Side-chain changes in a minibinder for a DUF2116 zinc-ribbon protein

The target is a DUF2116 family Zn-ribbon domain-containing protein from Bacteroidota.

Target sequence: MKTKCKICSKIVKGRSDKKFCSSRCKNYYHVNLRKVTTKATAAIDEMLHRNRSILLECLGKSTFQKKIKRTVLEKKNFKFQYHTHSLKNKQGKRYYWVYDFGWMPFSDDYVLVVQQR

Starting binder: QPTTMFELFRLLIRLQDLLEDPGASEAEIRRALREARRGVEEVEERLTEDEEEREAFIFARRLFLYGRAVVENR

All structures and binding outcomes here come from computation, not measurement.

Problem. Each mutant is made from and compared with the reference, the best design so far, initially the starting binder. Binder I58, in helix 3, rests against target strand residues T84 and H85. Is I58->L predicted to be tolerated without loss of affinity?

Solution. No, predicted affinity falls sharply, and no reliable pose emerges. Leucine matches isoleucine in size, so the position of the branch probably matters.

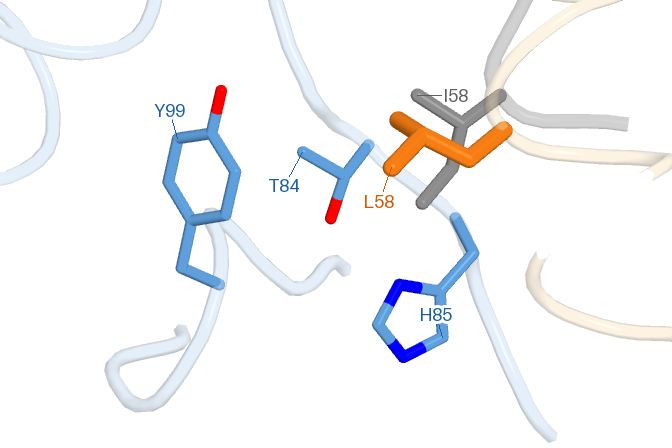
I58->L beside target T84, H85 and Y99, with the old side chain gray, the new one orange and target residues blue. Only one of the repeated predictions is pictured each time, with dashes for its possible hydrogen bonds; the text counts only contacts that most of the models share.

Problem. Binder Y66, in helix 3, lies against target helix residues A40 and T41. How does Y66->E change predicted affinity?

Solution. It probably lowers it greatly. The binder cannot be placed with confidence; burying a charge against this mostly nonpolar patch may be costly.

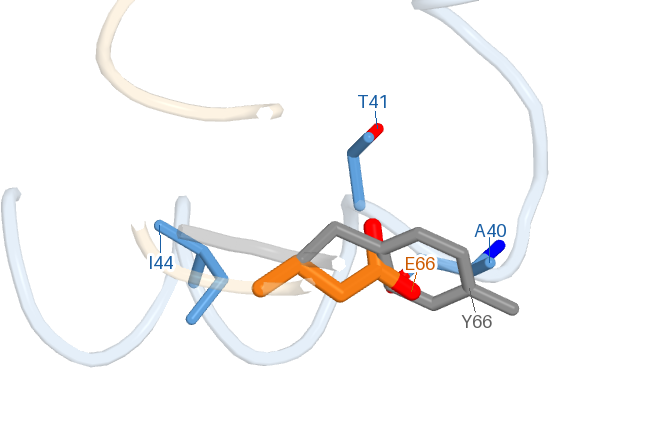
Y66->E near target A40, T41 and I44.

Problem. Binder E44, in helix 2, hydrogen-bonds to target H83 and S86, including the S86 backbone. With E44->R, would the modelled complex be more or less stable?

Solution. Much less stable, with no dependable pose. Arginine presumably cannot replace the carboxylate as a hydrogen-bond acceptor, and it brings positive charge near target R94.

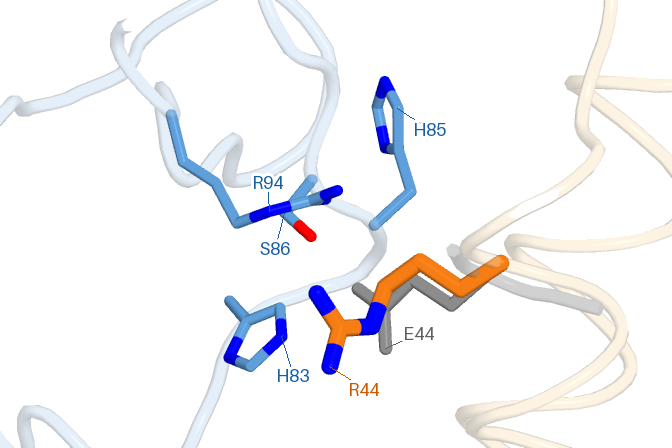
E44->R, laid onto the reference pose, with target H83, H85, S86 and R94.

Problem. Binder Y66 covers target A40 and T41. Is Y66->A a help, a hindrance or neither for predicted binding?

Solution. A help, and this mutant becomes the reference. Alanine keeps both contacts. A small, uncharged side chain probably lets the helices sit together more comfortably than tyrosine or glutamate does.

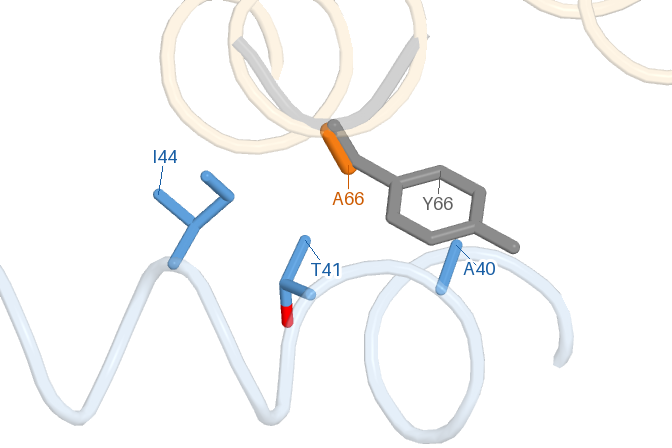
Y66->A facing target A40, T41 and I44.

Problem. Binder F57, in helix 3, leans on target H85. Is the F57->L mutant expected to bind more tightly than the reference?

Solution. No, far less tightly, and its placement is uncertain. The histidine may need a flat aromatic partner, which leucine cannot supply.

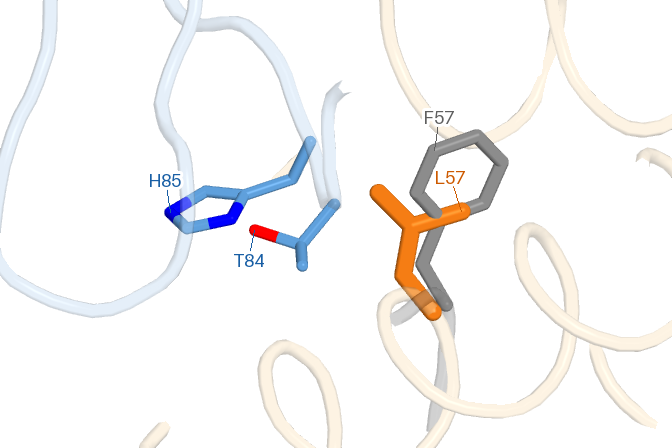
F57->L beside target T84 and H85.

Problem. In binder helix 3, E53 has no lasting target contact, R62 engages target T41 and L48 and forms a salt bridge with D45, and L65 meets target I44. Are E53->T, R62->L and L65->A together tolerated in the prediction?

Solution. No, much of the predicted affinity is lost, and no trustworthy pose remains. Removing the salt bridge and shrinking a hydrophobic contact are both plausible causes, but this mutant cannot separate them.

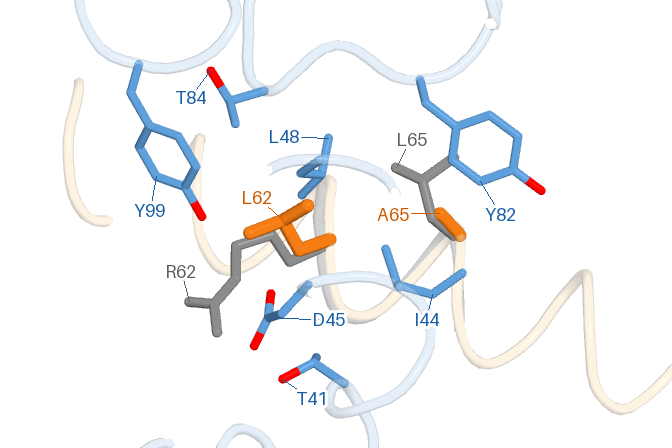
R62->L and L65->A, laid onto the reference pose, near target T41, I44, D45 and L48.

Problem. Binder R10 and Q16, in helix 1, graze the target, the first at Y28 and the second at V36 and A40. Binder R68, in helix 3, brushes target Q81. How do R10->L, Q16->W and R68->L change predicted affinity?

Solution. They probably leave it unchanged, so the reference stays. W16 settles against target A40, L10 skims target R24 and Y28, and L68 has no steady partner. Extra hydrophobicity at these margins seems to bring no net gain.

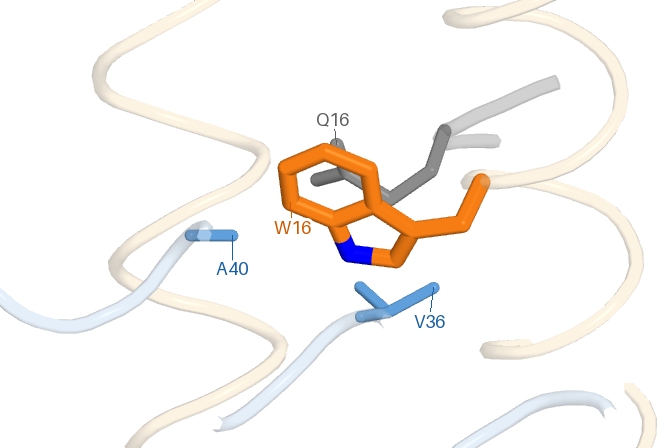
Q16->W near target V36 and A40.

Problem. Binder R10 lightly touches target Y28, binder E41 in helix 2 has no steady contact, and binder R54 in helix 3 lies against target H85. With R10->E, E41->R and R54->K, would the modelled complex be more or less stable?

Solution. More stable, and all three changes enter the reference. K54 still meets target H85, while E10 and R41 hold no lasting contact, so the contacts do not explain the gain. Less repulsion from target R24, near R10 at the start, is possible, but no single change earns the credit.

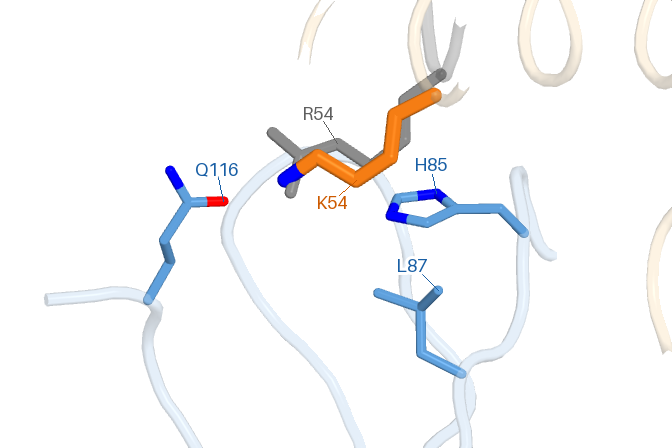
R54->K with target H85, L87 and Q116.

Problem. In the binder loop before helix 3, L47 contacts target H85 and L87, and E49 grazes L87. Binder F57 adjoins target H85. What is the predicted verdict on L47->S, E49->I and F57->Q?

Solution. A major hindrance. I49 meets target L87, and Q57 touches H85 and hydrogen-bonds to the S86 backbone, but S47 only brushes target K88. The pose shifts, and binder E44 loses its hydrogen bonds to H83 and S86. Stripping nonpolar cover from H85 may unsettle this whole patch.

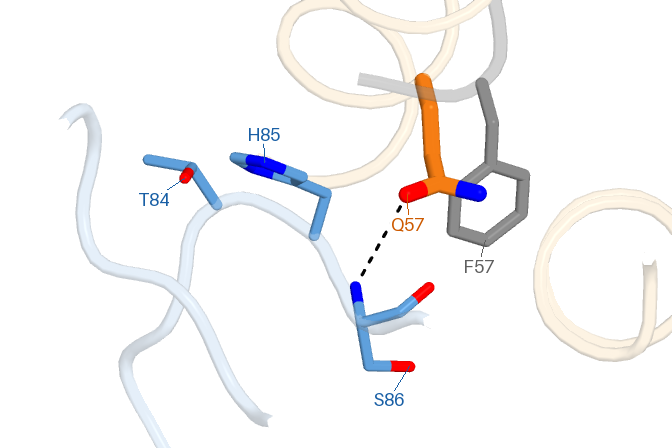
F57->Q beside target T84, H85 and S86.

Problem. Binder F9, in helix 1, just reaches target I7. Is the F9->M mutant predicted to bind more tightly than the reference?

Solution. No, about as tightly, and it is not kept. M9 finds no steady partner, and binder A66 loses touch with target A40. The ring apparently contributes little.

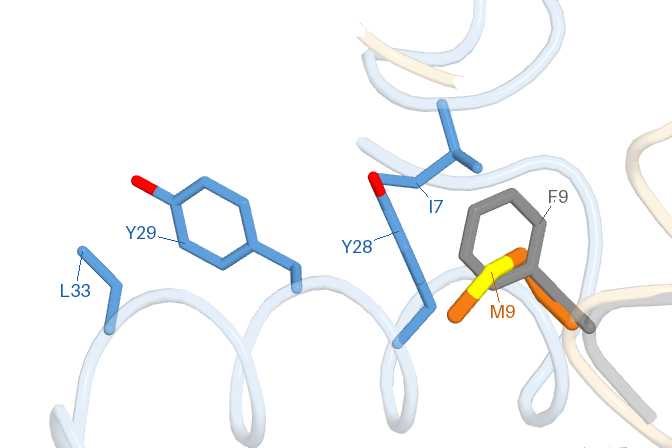
F9->M near target I7, Y28, Y29 and L33.

Problem. Binder F59, in helix 3, sits against target L33. Is F59->V tolerated without loss of predicted affinity?

Solution. Yes, with affinity about unchanged, so the reference stands. Valine still reaches L33, suggesting that a smaller hydrophobe suffices. Elsewhere, binder F6 and E52 gain contacts while A66 loses target A40.

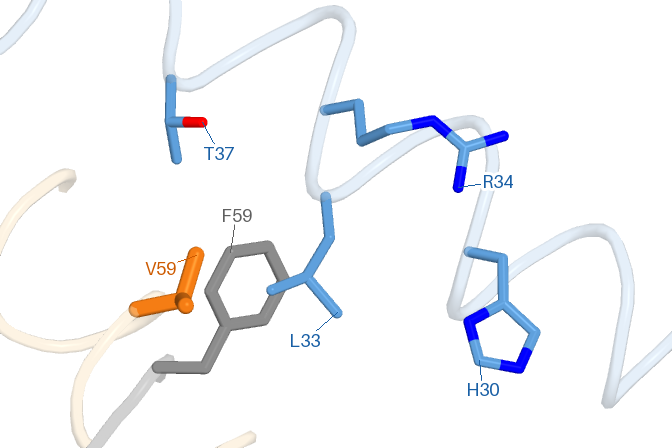
F59->V with target H30, L33, R34 and T37.

Problem. Binder A69, late in helix 3, makes glancing contact with target I44. How does A69->L change predicted affinity?

Solution. It probably makes little difference, and alanine stays. Leucine meets I44 more fully, but binder L65 already covers that residue, which may limit the benefit.

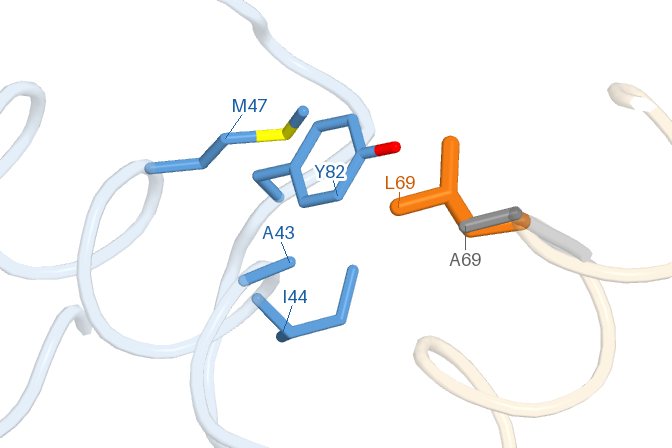
A69->L near target A43, I44, M47 and Y82.

Problem. Binder E10, in helix 1, has no persistent target contact. With E10->Q, would the modelled complex be more or less stable?

Solution. About equally stable, and the reference is retained. Glutamine only skims target K6 and Y29. A negative charge here therefore seems unnecessary for the earlier three-change gain.

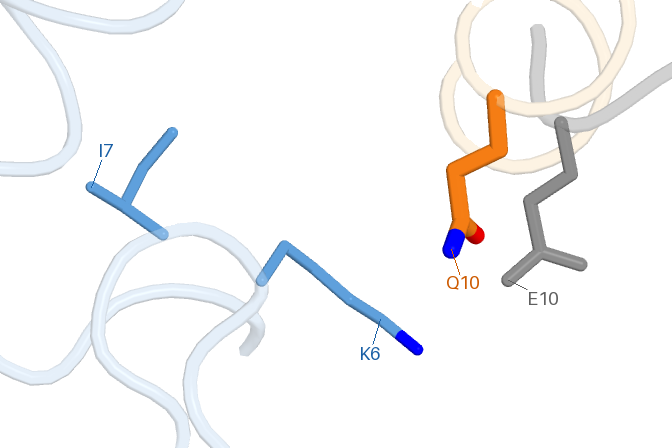
E10->Q near target K6 and I7.

Problem. Binder R62 forms a salt bridge with target D45 and lies along target L48. Does R62->M help or hinder predicted binding, or neither?

Solution. It hinders. Methionine touches target T41, D45 and L48, and binder F59 picks up target Y29, but the salt bridge is gone. Nonpolar contact apparently cannot replace the charge pair, consistent with the mutant containing R62->L.

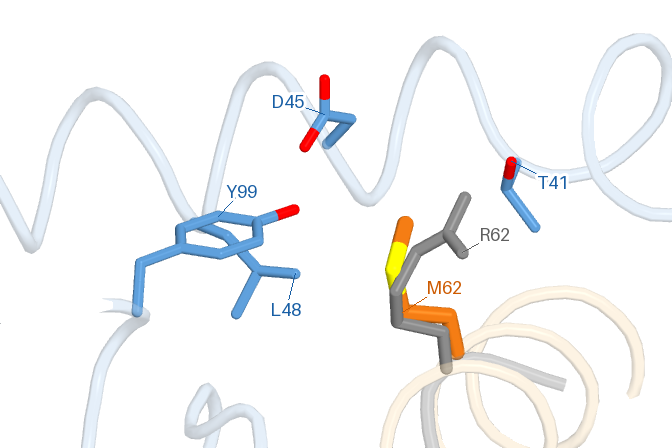
R62->M with target T41, D45, L48 and Y99.

Problem. Binder L65 nestles against target I44. Should the L65->I mutant bind more tightly than the reference, by prediction?

Solution. No, less tightly. Isoleucine keeps I44 and adds target Y82, and binder R68 gains a hydrogen bond to the target Q81 backbone, but binder E44 loses its bond to target H83. Branching nearer the backbone may nudge the helix out of its best fit.

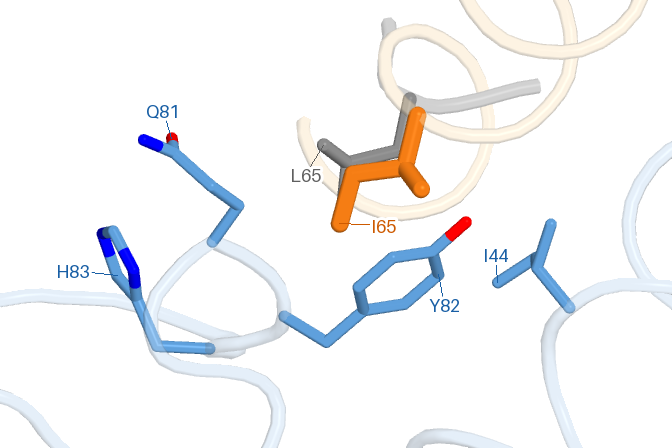
L65->I beside target I44, Q81, Y82 and H83.

Problem. In binder helix 1, F6 has no steady contact, F9 grazes target I7, and I13 rests on target Y29. Are F6->L, F9->Y and I13->N tolerated without loss of predicted affinity?

Solution. Yes, with affinity much the same, so they are not adopted. L6 and Y9 both contact target I7 and Y28, Y9 also reaches Y29, and N13 meets Y28 and hydrogen-bonds to target R34. These added contacts bring no net gain, suggesting that helix 1 is secondary.

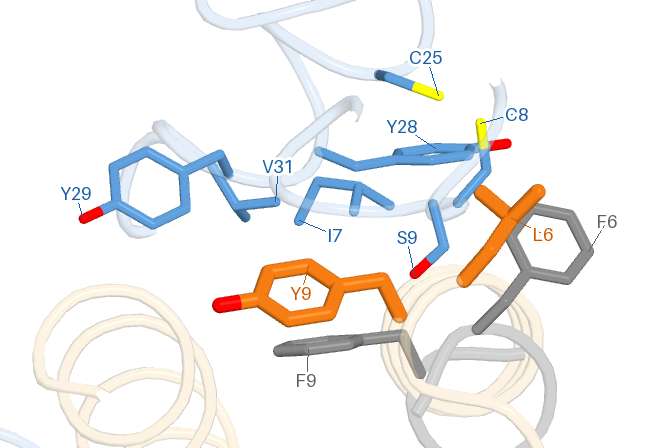
F6->L and F9->Y near target I7, Y28 and Y29.

Problem. In the binder loop, E49 brushes target L87 and D50 has no regular partner. Binder A66 fits against target A40 and T41. How do E49->L, D50->S and A66->M change predicted affinity?

Solution. They probably lower it greatly. L49 contacts target L87, S50 remains free, and M66 adds target I44. Crowding at position 66 would fit alanine's advantage over tyrosine, though losing two acidic loop residues could also be responsible.

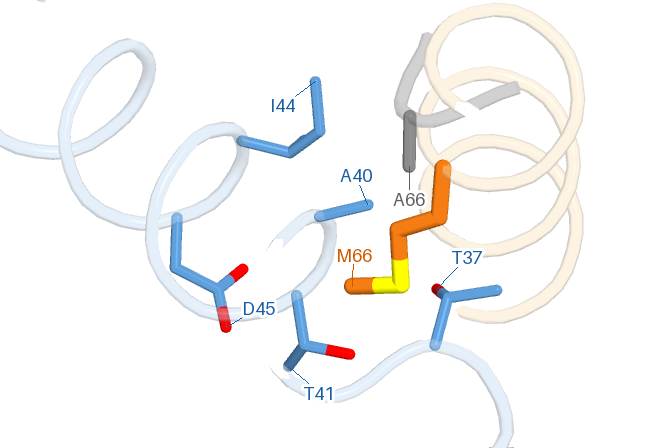
A66->M with target T37, A40, T41, I44 and D45.

Problem. Binder F6, early in helix 1, holds no lasting target contact. With F6->N, would the modelled complex be more or less stable?

Solution. About equally stable, and the change is not kept. Asparagine also lacks a partner, although the pose shifts and binder V70 meets target T37. This position appears permissive.

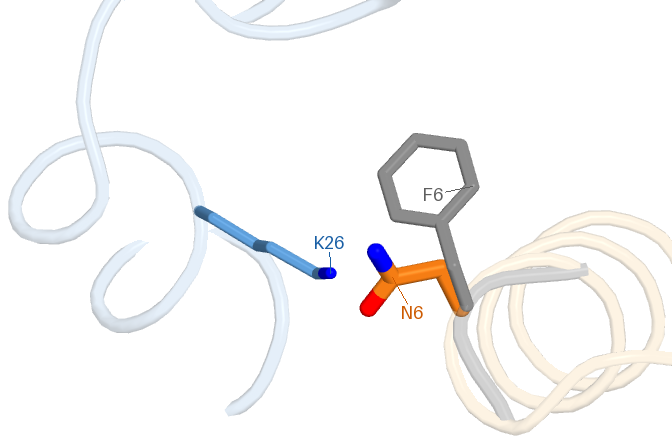
F6->N near target K26, with the old binder laid onto the new pose.

The best design overall carries R10->E, E41->R, R54->K and Y66->A. It has a confidently modelled interface and is predicted to bind better than the starting binder.

Final binder: QPTTMFELFELLIRLQDLLEDPGASEAEIRRALREARRGVREVEERLTEDEEEKEAFIFARRLFLAGRAVVENR

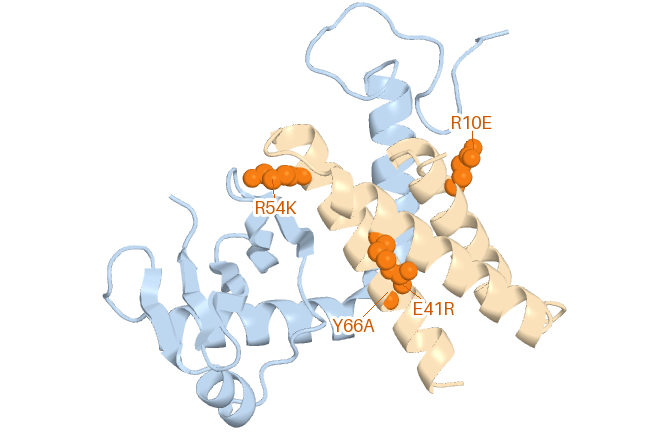
The final complex, with the target pale blue, the binder pale orange and side chains that differ from the start as orange spheres.

The predictions favor a binder that holds two target surfaces. Around target H83 to L87, they favor a hydrogen-bond acceptor at binder E44, an aromatic ring at F57 and isoleucine's shape at I58. Binder L47, K54 and R61 complete this patch, and E45 pairs with target K88 and R94, though none of these four is tested alone. Along the target helix from A40 to L48, they favor a positive binder R62 opposite target D45, leucine at 65 against target I44, and a small, uncharged residue at 66.

Helix 1 and binder positions 59 and 69 accept the changes tried with little predicted effect. The predictions argue against reversing the charge at binder 44, removing it at 62, placing an acid or probably a bulky side chain at 66, and assuming that similar hydrophobes are interchangeable at 57, 58 or 65.